# Side-chain preferences of a minibinder against a PilZ domain

Target, a PilZ domain-containing protein from unclassified Acidobacteriota: MDDERRSDRRVGVNLSTRWRGVTGSHEGRIEDLSVNGCFVNTKGAADVGEIISLLIKRPSGQWLPLRGKVVSTQQLVGFSLSFSILDEKEQQSLRELVEIHA

Starting design, a 65-residue minibinder: MKIKDYTDEELKKLMEKYGFDPENAELHLKIFLAFAKEYGLEDPDIAVRSFKDFFPEVLEKHENQ

Computed backbone of the complex, before any changes:
């Protein structure tokens, strides 16, 4: 079956993350992930439209740096990111991370 | 090439390309290497960009000394 929307596939995960926004650096958990974005469960606050720098801990123990824009928030729970332009190595690492958890 | 394959001088030049102040290059390099080791970052361009993102205050000149 040809899946032309493979890039929109979201998978359930539970990965450690550190992120930085306007208020500084925070910790959290990545609870879902696709090649286009993720949901960050965190006690840190971020606003819609805010640019976030993100480090996601891969199962290997190495961290994957990403950037994204906050597209929605769920108060006291976390926020959704849409990933910004990534270089080719970052895109490949992200695809592999999604596929491992698919 | 990985970070470990670079000399200190090559890494300082890379960091200067990303906007780090050459007058504080030794300090910035030490902090950068600790950051890259902590997060297992091996690609030098990716690591310097991530360091810049997480430590933006390193790019600011010290004006209140």
């Amino acid at each position: 079956m040809d899946d032309e929307r493979r890039s929109d596939r979201r998978v359930g995960v539970n990965l450690s993350t550190r992120w930085r926004g306007v208020t500084g650096s925070h910790e959290g958990r990545i609870e879902d992930l696709s090649v286009n974005g993720c949901f960050v469960n965190t006690k840190g606050a971020a606003d819609v439209g805010e640019i976030i720098s993100l480090l996601i801990k891969r199962p290997s123990g190495q961290w994957l740096p990403l950037r994204g824009k906050v597209v929605s928030t769920q108060q006291l729970v976390g926020f959704s990111l849409s990933f910004s332009i990534l270089d080719e190595k970052e895109q490949q690492s992200l695809r592999e991370l999604v596929e491992i958890h698919a | 090439m990985k970070i470990k394959d670079y000399t200190d001088e090559e890494l300082k030049k890379l960091m200067e390309k990303y906007g780090f102040d050459p007058e504080n290059a030794e300090l910035h390099l030490k902090i950068f290497l600790a950051f890259a080791k902590e997060y297992g970052l091996e690609d030098p361009d990716i690591a310097v960009r991530s360091f810049k993102d997480f430590f933006p205050e390193v790019l600011e000149k010290h004006e209140n000394q």

The site centred on the target's strands, where L55, W63 and P65 offered nonpolar surface among the charged R18, R20 and R67, with D87 and K89 nearby. The binder approached with its second and third helices and the connecting loop. All structures and outcomes here were computed, and none was tested experimentally.

Each mutant was made from, and compared with, the best design so far, called the incumbent. Substitutions always refer to the binder.

## The periphery and the third helix

The first mutant, D5E with D45E, was predicted to strengthen binding and became the incumbent. Neither the loop position 5 nor the third-helix position 45 touched the target consistently, before or after, so contacts did not explain the gain.

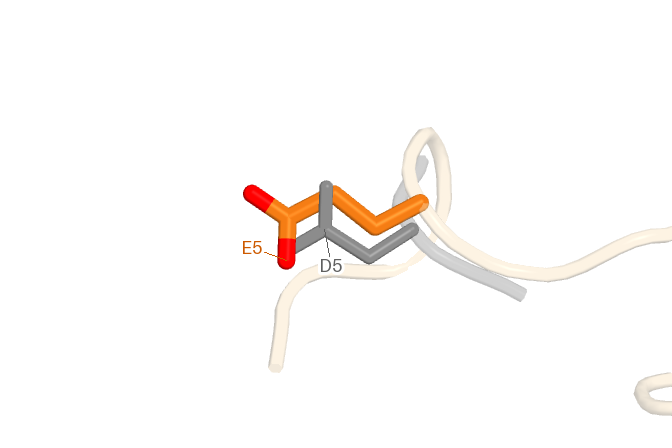
The D5E substitution, with the old side chain gray and the new one orange; target residues, blue in these close-ups, are too distant to appear. Each close-up shows one of several predicted models, with close polar atoms joined by dashes; the description keeps to bonds found in a majority of the models.

D53Q lowered predicted affinity sharply. The aspartate had rested against target S53 and formed a salt bridge with target R67, whereas the mutant could not be placed reliably on the target. A neutral amide cannot supply that charge pairing, which probably helped to locate the helix.

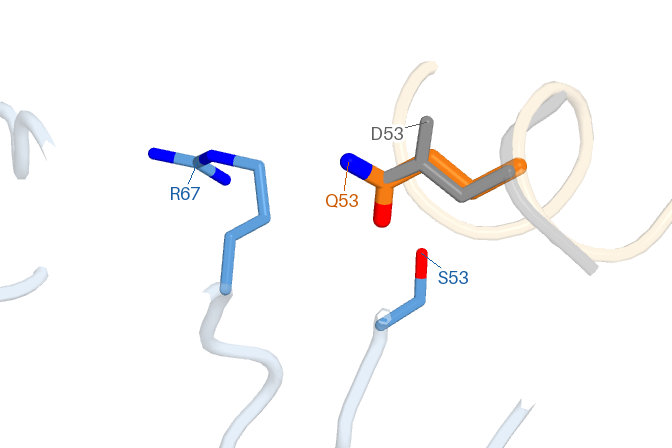
D53Q with target S53 and R67.

H62Y came out ahead in the prediction and was retained, although neither side chain made a lasting contact with the target. Elsewhere, binder E57 settled against target S25, while binder F35 left target L55 and binder F54 lost its backbone hydrogen bond to target R20. The benefit may have been indirect.

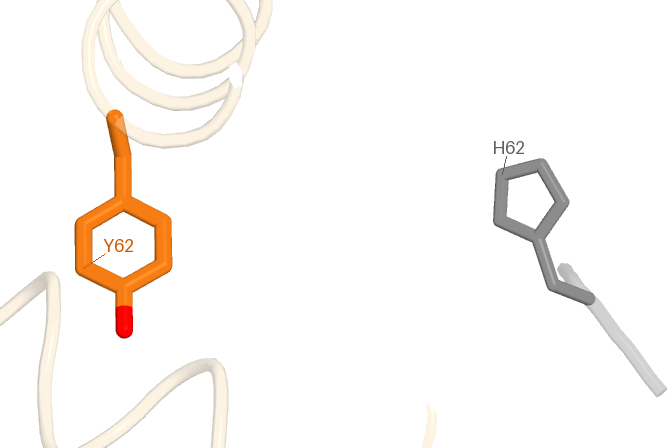
H62Y, with the old binder superimposed on the new pose and no target residue near enough to draw.

P56R was predicted to be highly damaging. Proline had lain against target R20, and arginine found no stable partner. Losing a rigid ring and adding a positive charge near a target arginine could both have contributed.

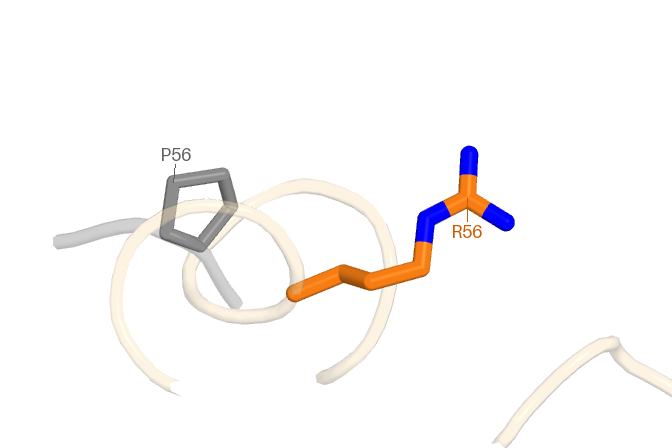
P56R, with the old binder overlaid on the new pose and no target residue in range.

Combining E45D with S50T weakened predicted binding. Position 45 remained out of contact, while threonine added target L55 to the serine's contact with target P65. Binder D53 gained a backbone hydrogen bond to target R20, but binder G40 and E42 lost their hydrogen bonds to target Q62, and binder R49 its salt bridge to target D87. The branched threonine may have shifted the helix, although E45D also reversed part of an earlier favorable pair.

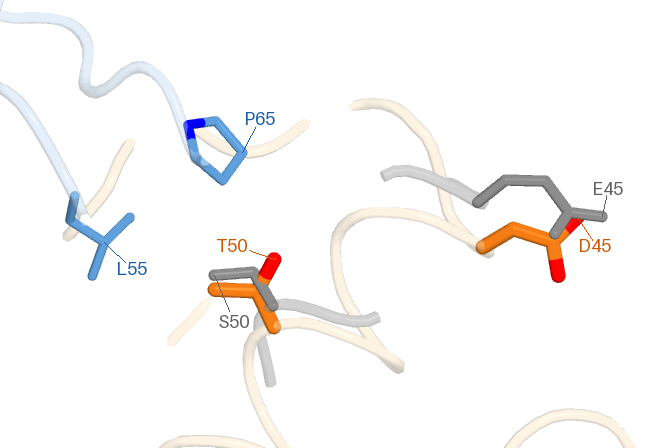
The S50T and E45D mutant with target L55 and P65.

With E57W, predicted affinity fell steeply. Glutamate had touched target S25 and hydrogen-bonded to its backbone. The indole lay against target R18 and S25 without that bond, and contacts from binder I46 to target E90 and binder R49 to target D87 disappeared. Bulk appeared to be a poor replacement for the carboxylate.

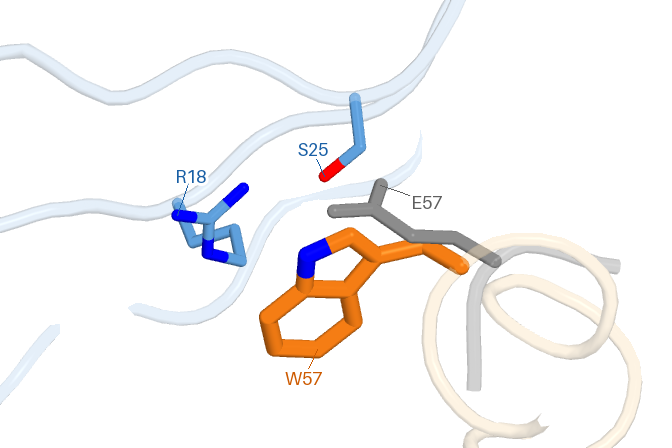
E57W with target R18 and S25.

E57N also came out far behind in the prediction. The shorter, neutral asparagine lost the hold on target S25 and gained no other, suggesting that polarity alone was insufficient.

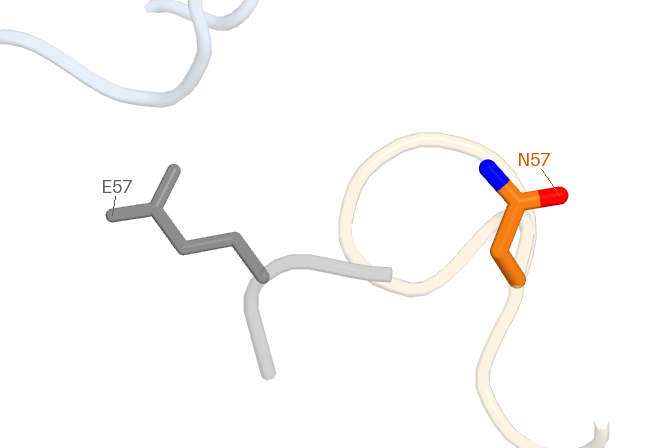
E57N, with the old binder superimposed on the new pose and no target residue close enough to show.

D53E was predicted to weaken binding. Glutamate preserved the aspartate's hydrogen bond to target S53 and salt bridge to target R67, and also leaned on that arginine. As no interaction was lost, the extra methylene may simply have fitted the spacing less well.

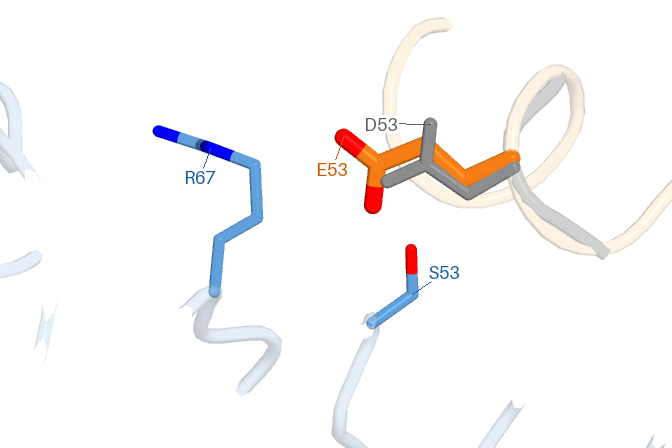
D53E with target S53 and R67.

I46M raised predicted affinity, and this mutant became the incumbent. Both side chains touched target P65, K89 and E90, so no new partner accounted for the difference. Flexible, unbranched methionine may have conformed better to the proline ring and the aliphatic parts of the two charged residues.

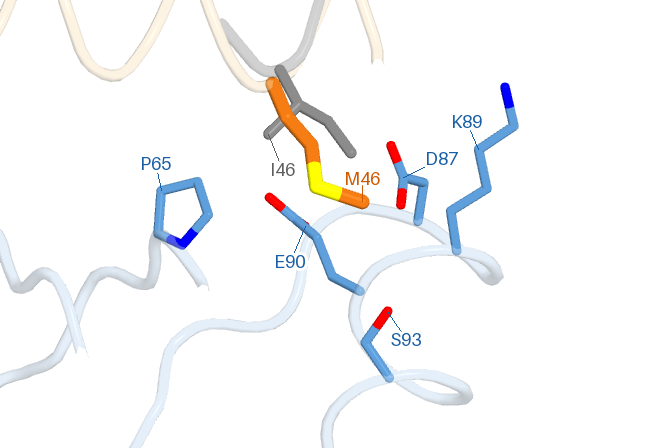
I46M with target P65, D87, K89, E90 and S93.

The pair R49K and E57L was predicted to weaken binding greatly. Lysine kept the arginine's salt bridges to target D87 and E90. Leucine still touched target S25 but gave up the backbone hydrogen bond there and the glutamate's salt bridge to target R20, while binder F54 lost contact with target L54. Position 57 was the likelier cause, though the two effects were not separated.

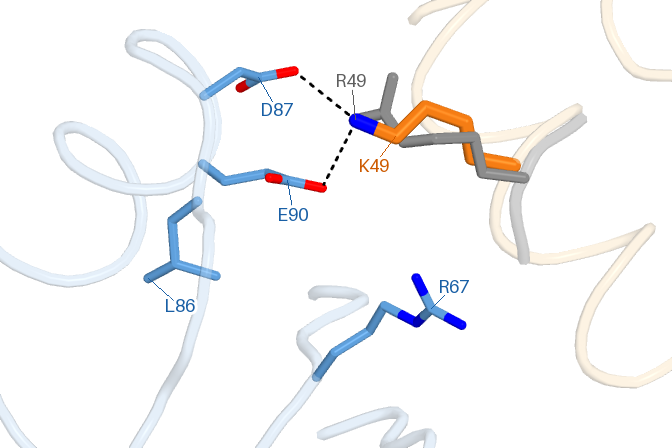
R49K with target R67, L86, D87 and E90.

E57R likewise brought a large fall in predicted affinity. The bonds to target R20 and S25 vanished, and the new arginine only grazed R20, consistent with repulsion replacing a charge pair.

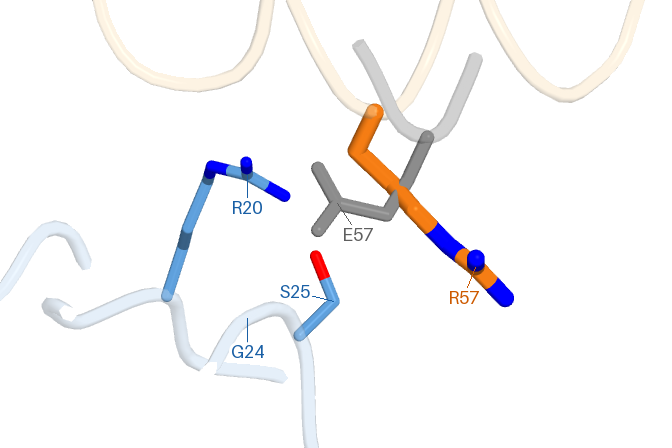
E57R with target R20, G24 and S25.

## The second helix and the connecting loop

Y39L together with D43G was predicted to be severely damaging, and no dependable binding arrangement emerged. The tyrosine had covered target R18, L55 and W63 and shared a main-chain hydrogen bond with W63, while the aspartate had paired with target K89. Removing the aromatic ring, removing the charge or loosening the loop with glycine could each have been responsible.

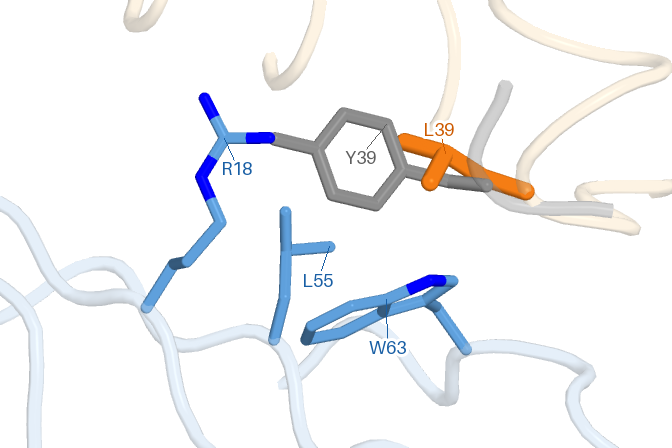
Y39L with target R18, L55 and W63.

D43K alone fell far behind in the prediction. Lysine abandoned the contact and salt bridge with target K89, as expected of like charges, and a new contact between binder R49 and target R67 did not compensate. This suggested that the loop needed its acid opposite K89.

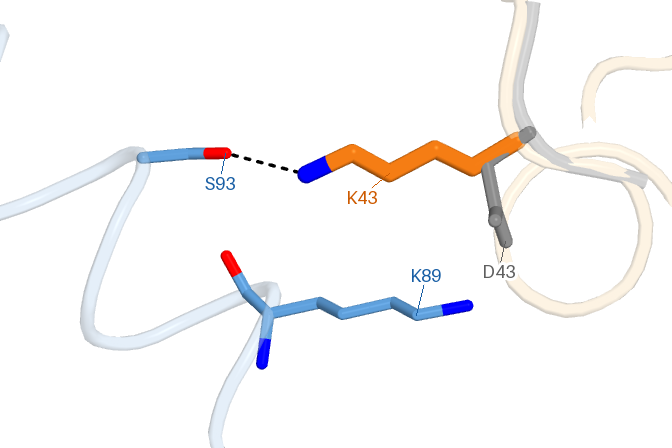
D43K with target K89 and S93.

E42S left predicted affinity essentially unchanged and was not adopted. Serine lost the glutamate's hydrogen bond to target Q62, so that bond appeared to contribute little.

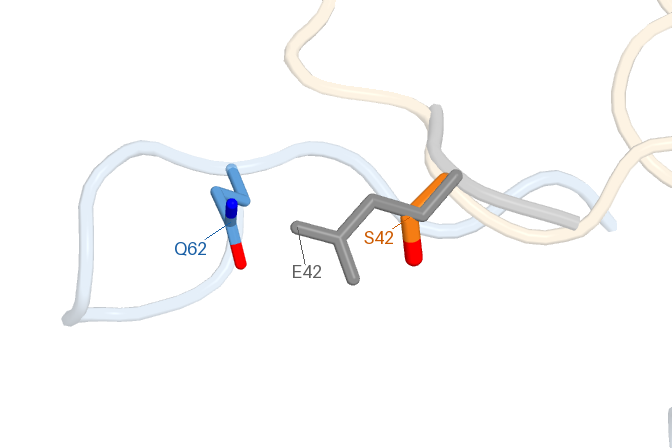
E42S with target Q62.

## The helical faces opposite the target's strands

E57D with V58E was predicted to be advantageous, and both substitutions were carried forward. Aspartate gave up target S25 but formed salt bridges with both target R18 and R20. Glutamate at 58 also paired with R18, where valine had made no regular contact. Better charge matching plausibly outweighed the new, unfavorable proximity of binder K61 to target R18.

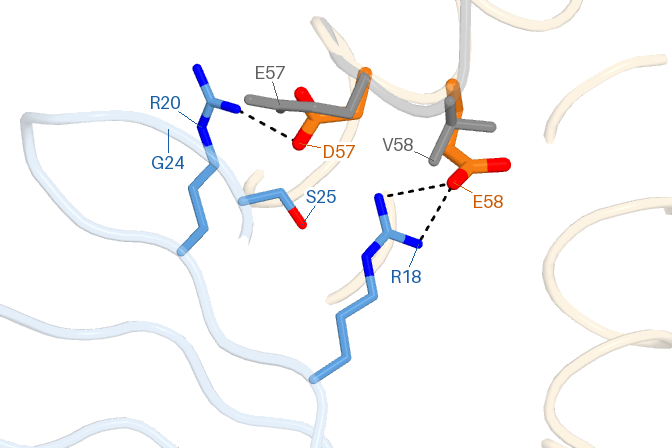
E57D and V58E with target R18, R20, G24 and S25.

Predicted binding weakened drastically with S50F. The ring extended the serine's contact with target P65 to L66 and R67, and binder D57 gained a hydrogen bond to the backbone of target S25. However, binder Y39 lost its main-chain bond to target W63, binder L41 left W63, and binder E42 released target Q62. As with threonine, a larger residue seemed to pry the loop region from the target.

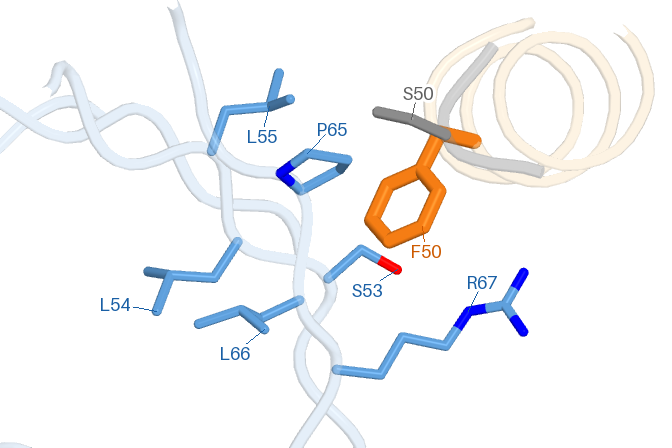
S50F with target S53, L54, L55, P65, L66 and R67.

E58M was predicted to be tolerated, without a gain, so the incumbent stayed. Methionine made no persistent contact, and the salt bridges from binder positions 57 and 58 to target R18 both disappeared, as did the close approach of binder K61. Pairing with R18 therefore seemed dispensable, perhaps because attraction and repulsion were lost together.

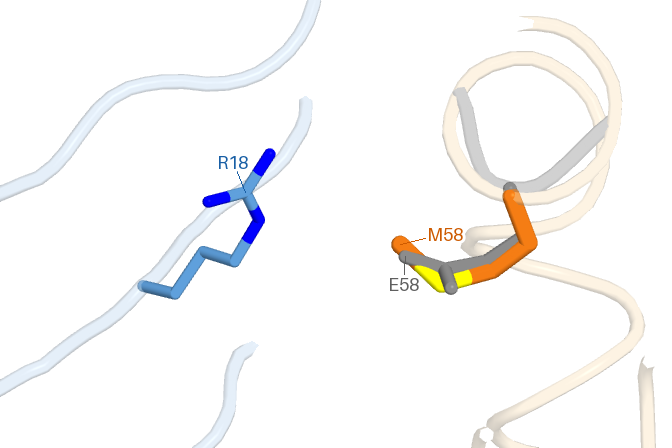
E58M with target R18.

F35Y made no appreciable difference to predicted affinity and was not kept. Either ring rested on target L55, and the added hydroxyl found no bonding partner on the target.

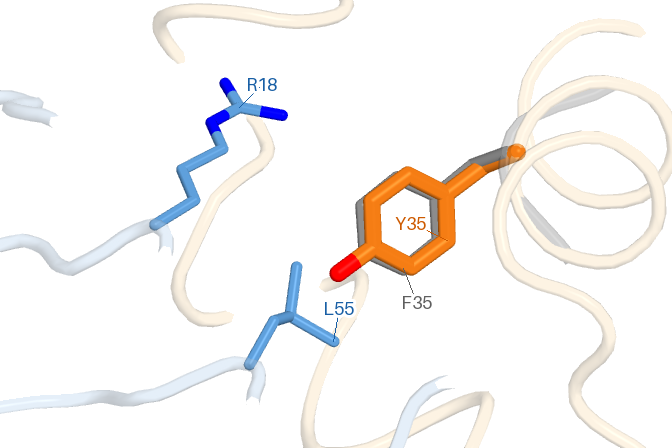
F35Y with target R18 and L55.

The combination of R49K and D57L came out far behind in the prediction. Lysine again preserved the salt bridges to target D87 and E90, whereas leucine lost those to target R18 and R20 and merely brushed R18 and S25. Binder Y39 gained contact with target R18 and binder D53 a backbone hydrogen bond to target R20, while binder L41 left target W63. The missing acid was again the probable cause, but R49K was never tested alone.

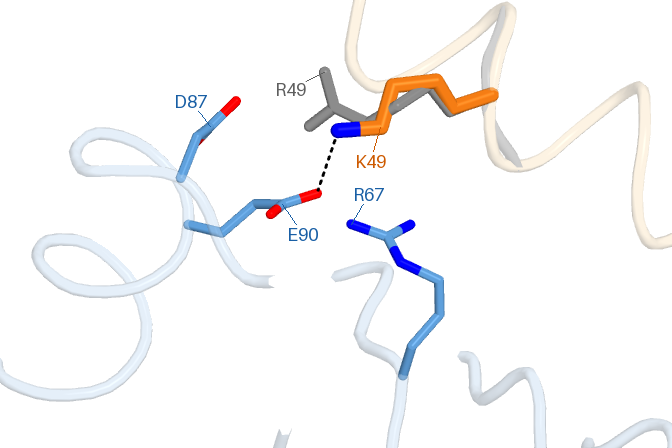
R49K with target R67, D87 and E90.

## The interface as a whole

The best design carried D5E, D45E, I46M, E57D, V58E and H62Y. It came out far ahead of the starting design in the prediction, and its interface was modelled with confidence.

Final design: MKIKEYTDEELKKLMEKYGFDPENAELHLKIFLAFAKEYGLEDPEMAVRSFKDFFPDELEKYENQ

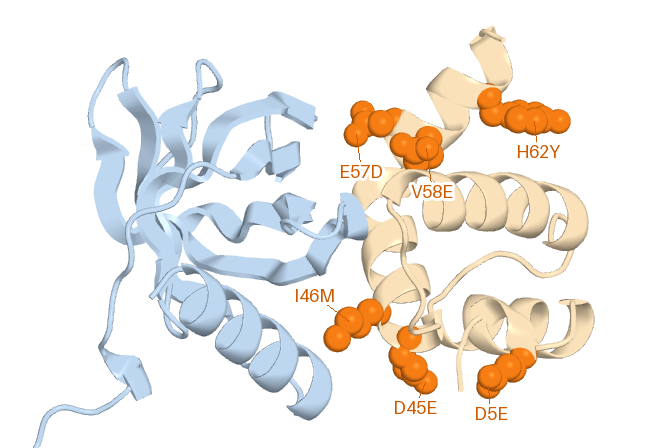
The final complex, with the target pale blue, the binder pale orange and side chains that differ from the start as orange spheres.

The predictions favored well-placed acids opposite the target's basic residues: at binder position 43 facing K89, at 53 facing R67, and at 57 facing R20. Aspartate was preferred to glutamate at 53, while either acid served at 57. Binder R49 supplied the complementary charge to target D87 and E90.

Among these charge pairs, the favored design placed binder F54 across target R18, W19, R20, S53 and L55, although that residue was never varied. Binder Y39 lay on target L55 and W63, and either phenylalanine or tyrosine suited position 35. Around target P65, the predictions favored methionine at binder position 46 and a small serine at 50, with proline retained at 56 against target R20. The acids at binder positions 42 and 58 appeared optional.

The predictions argued against neutralizing the acids at 53 and 57, introducing positive charge at 43, 56 or 57, and crowding position 50.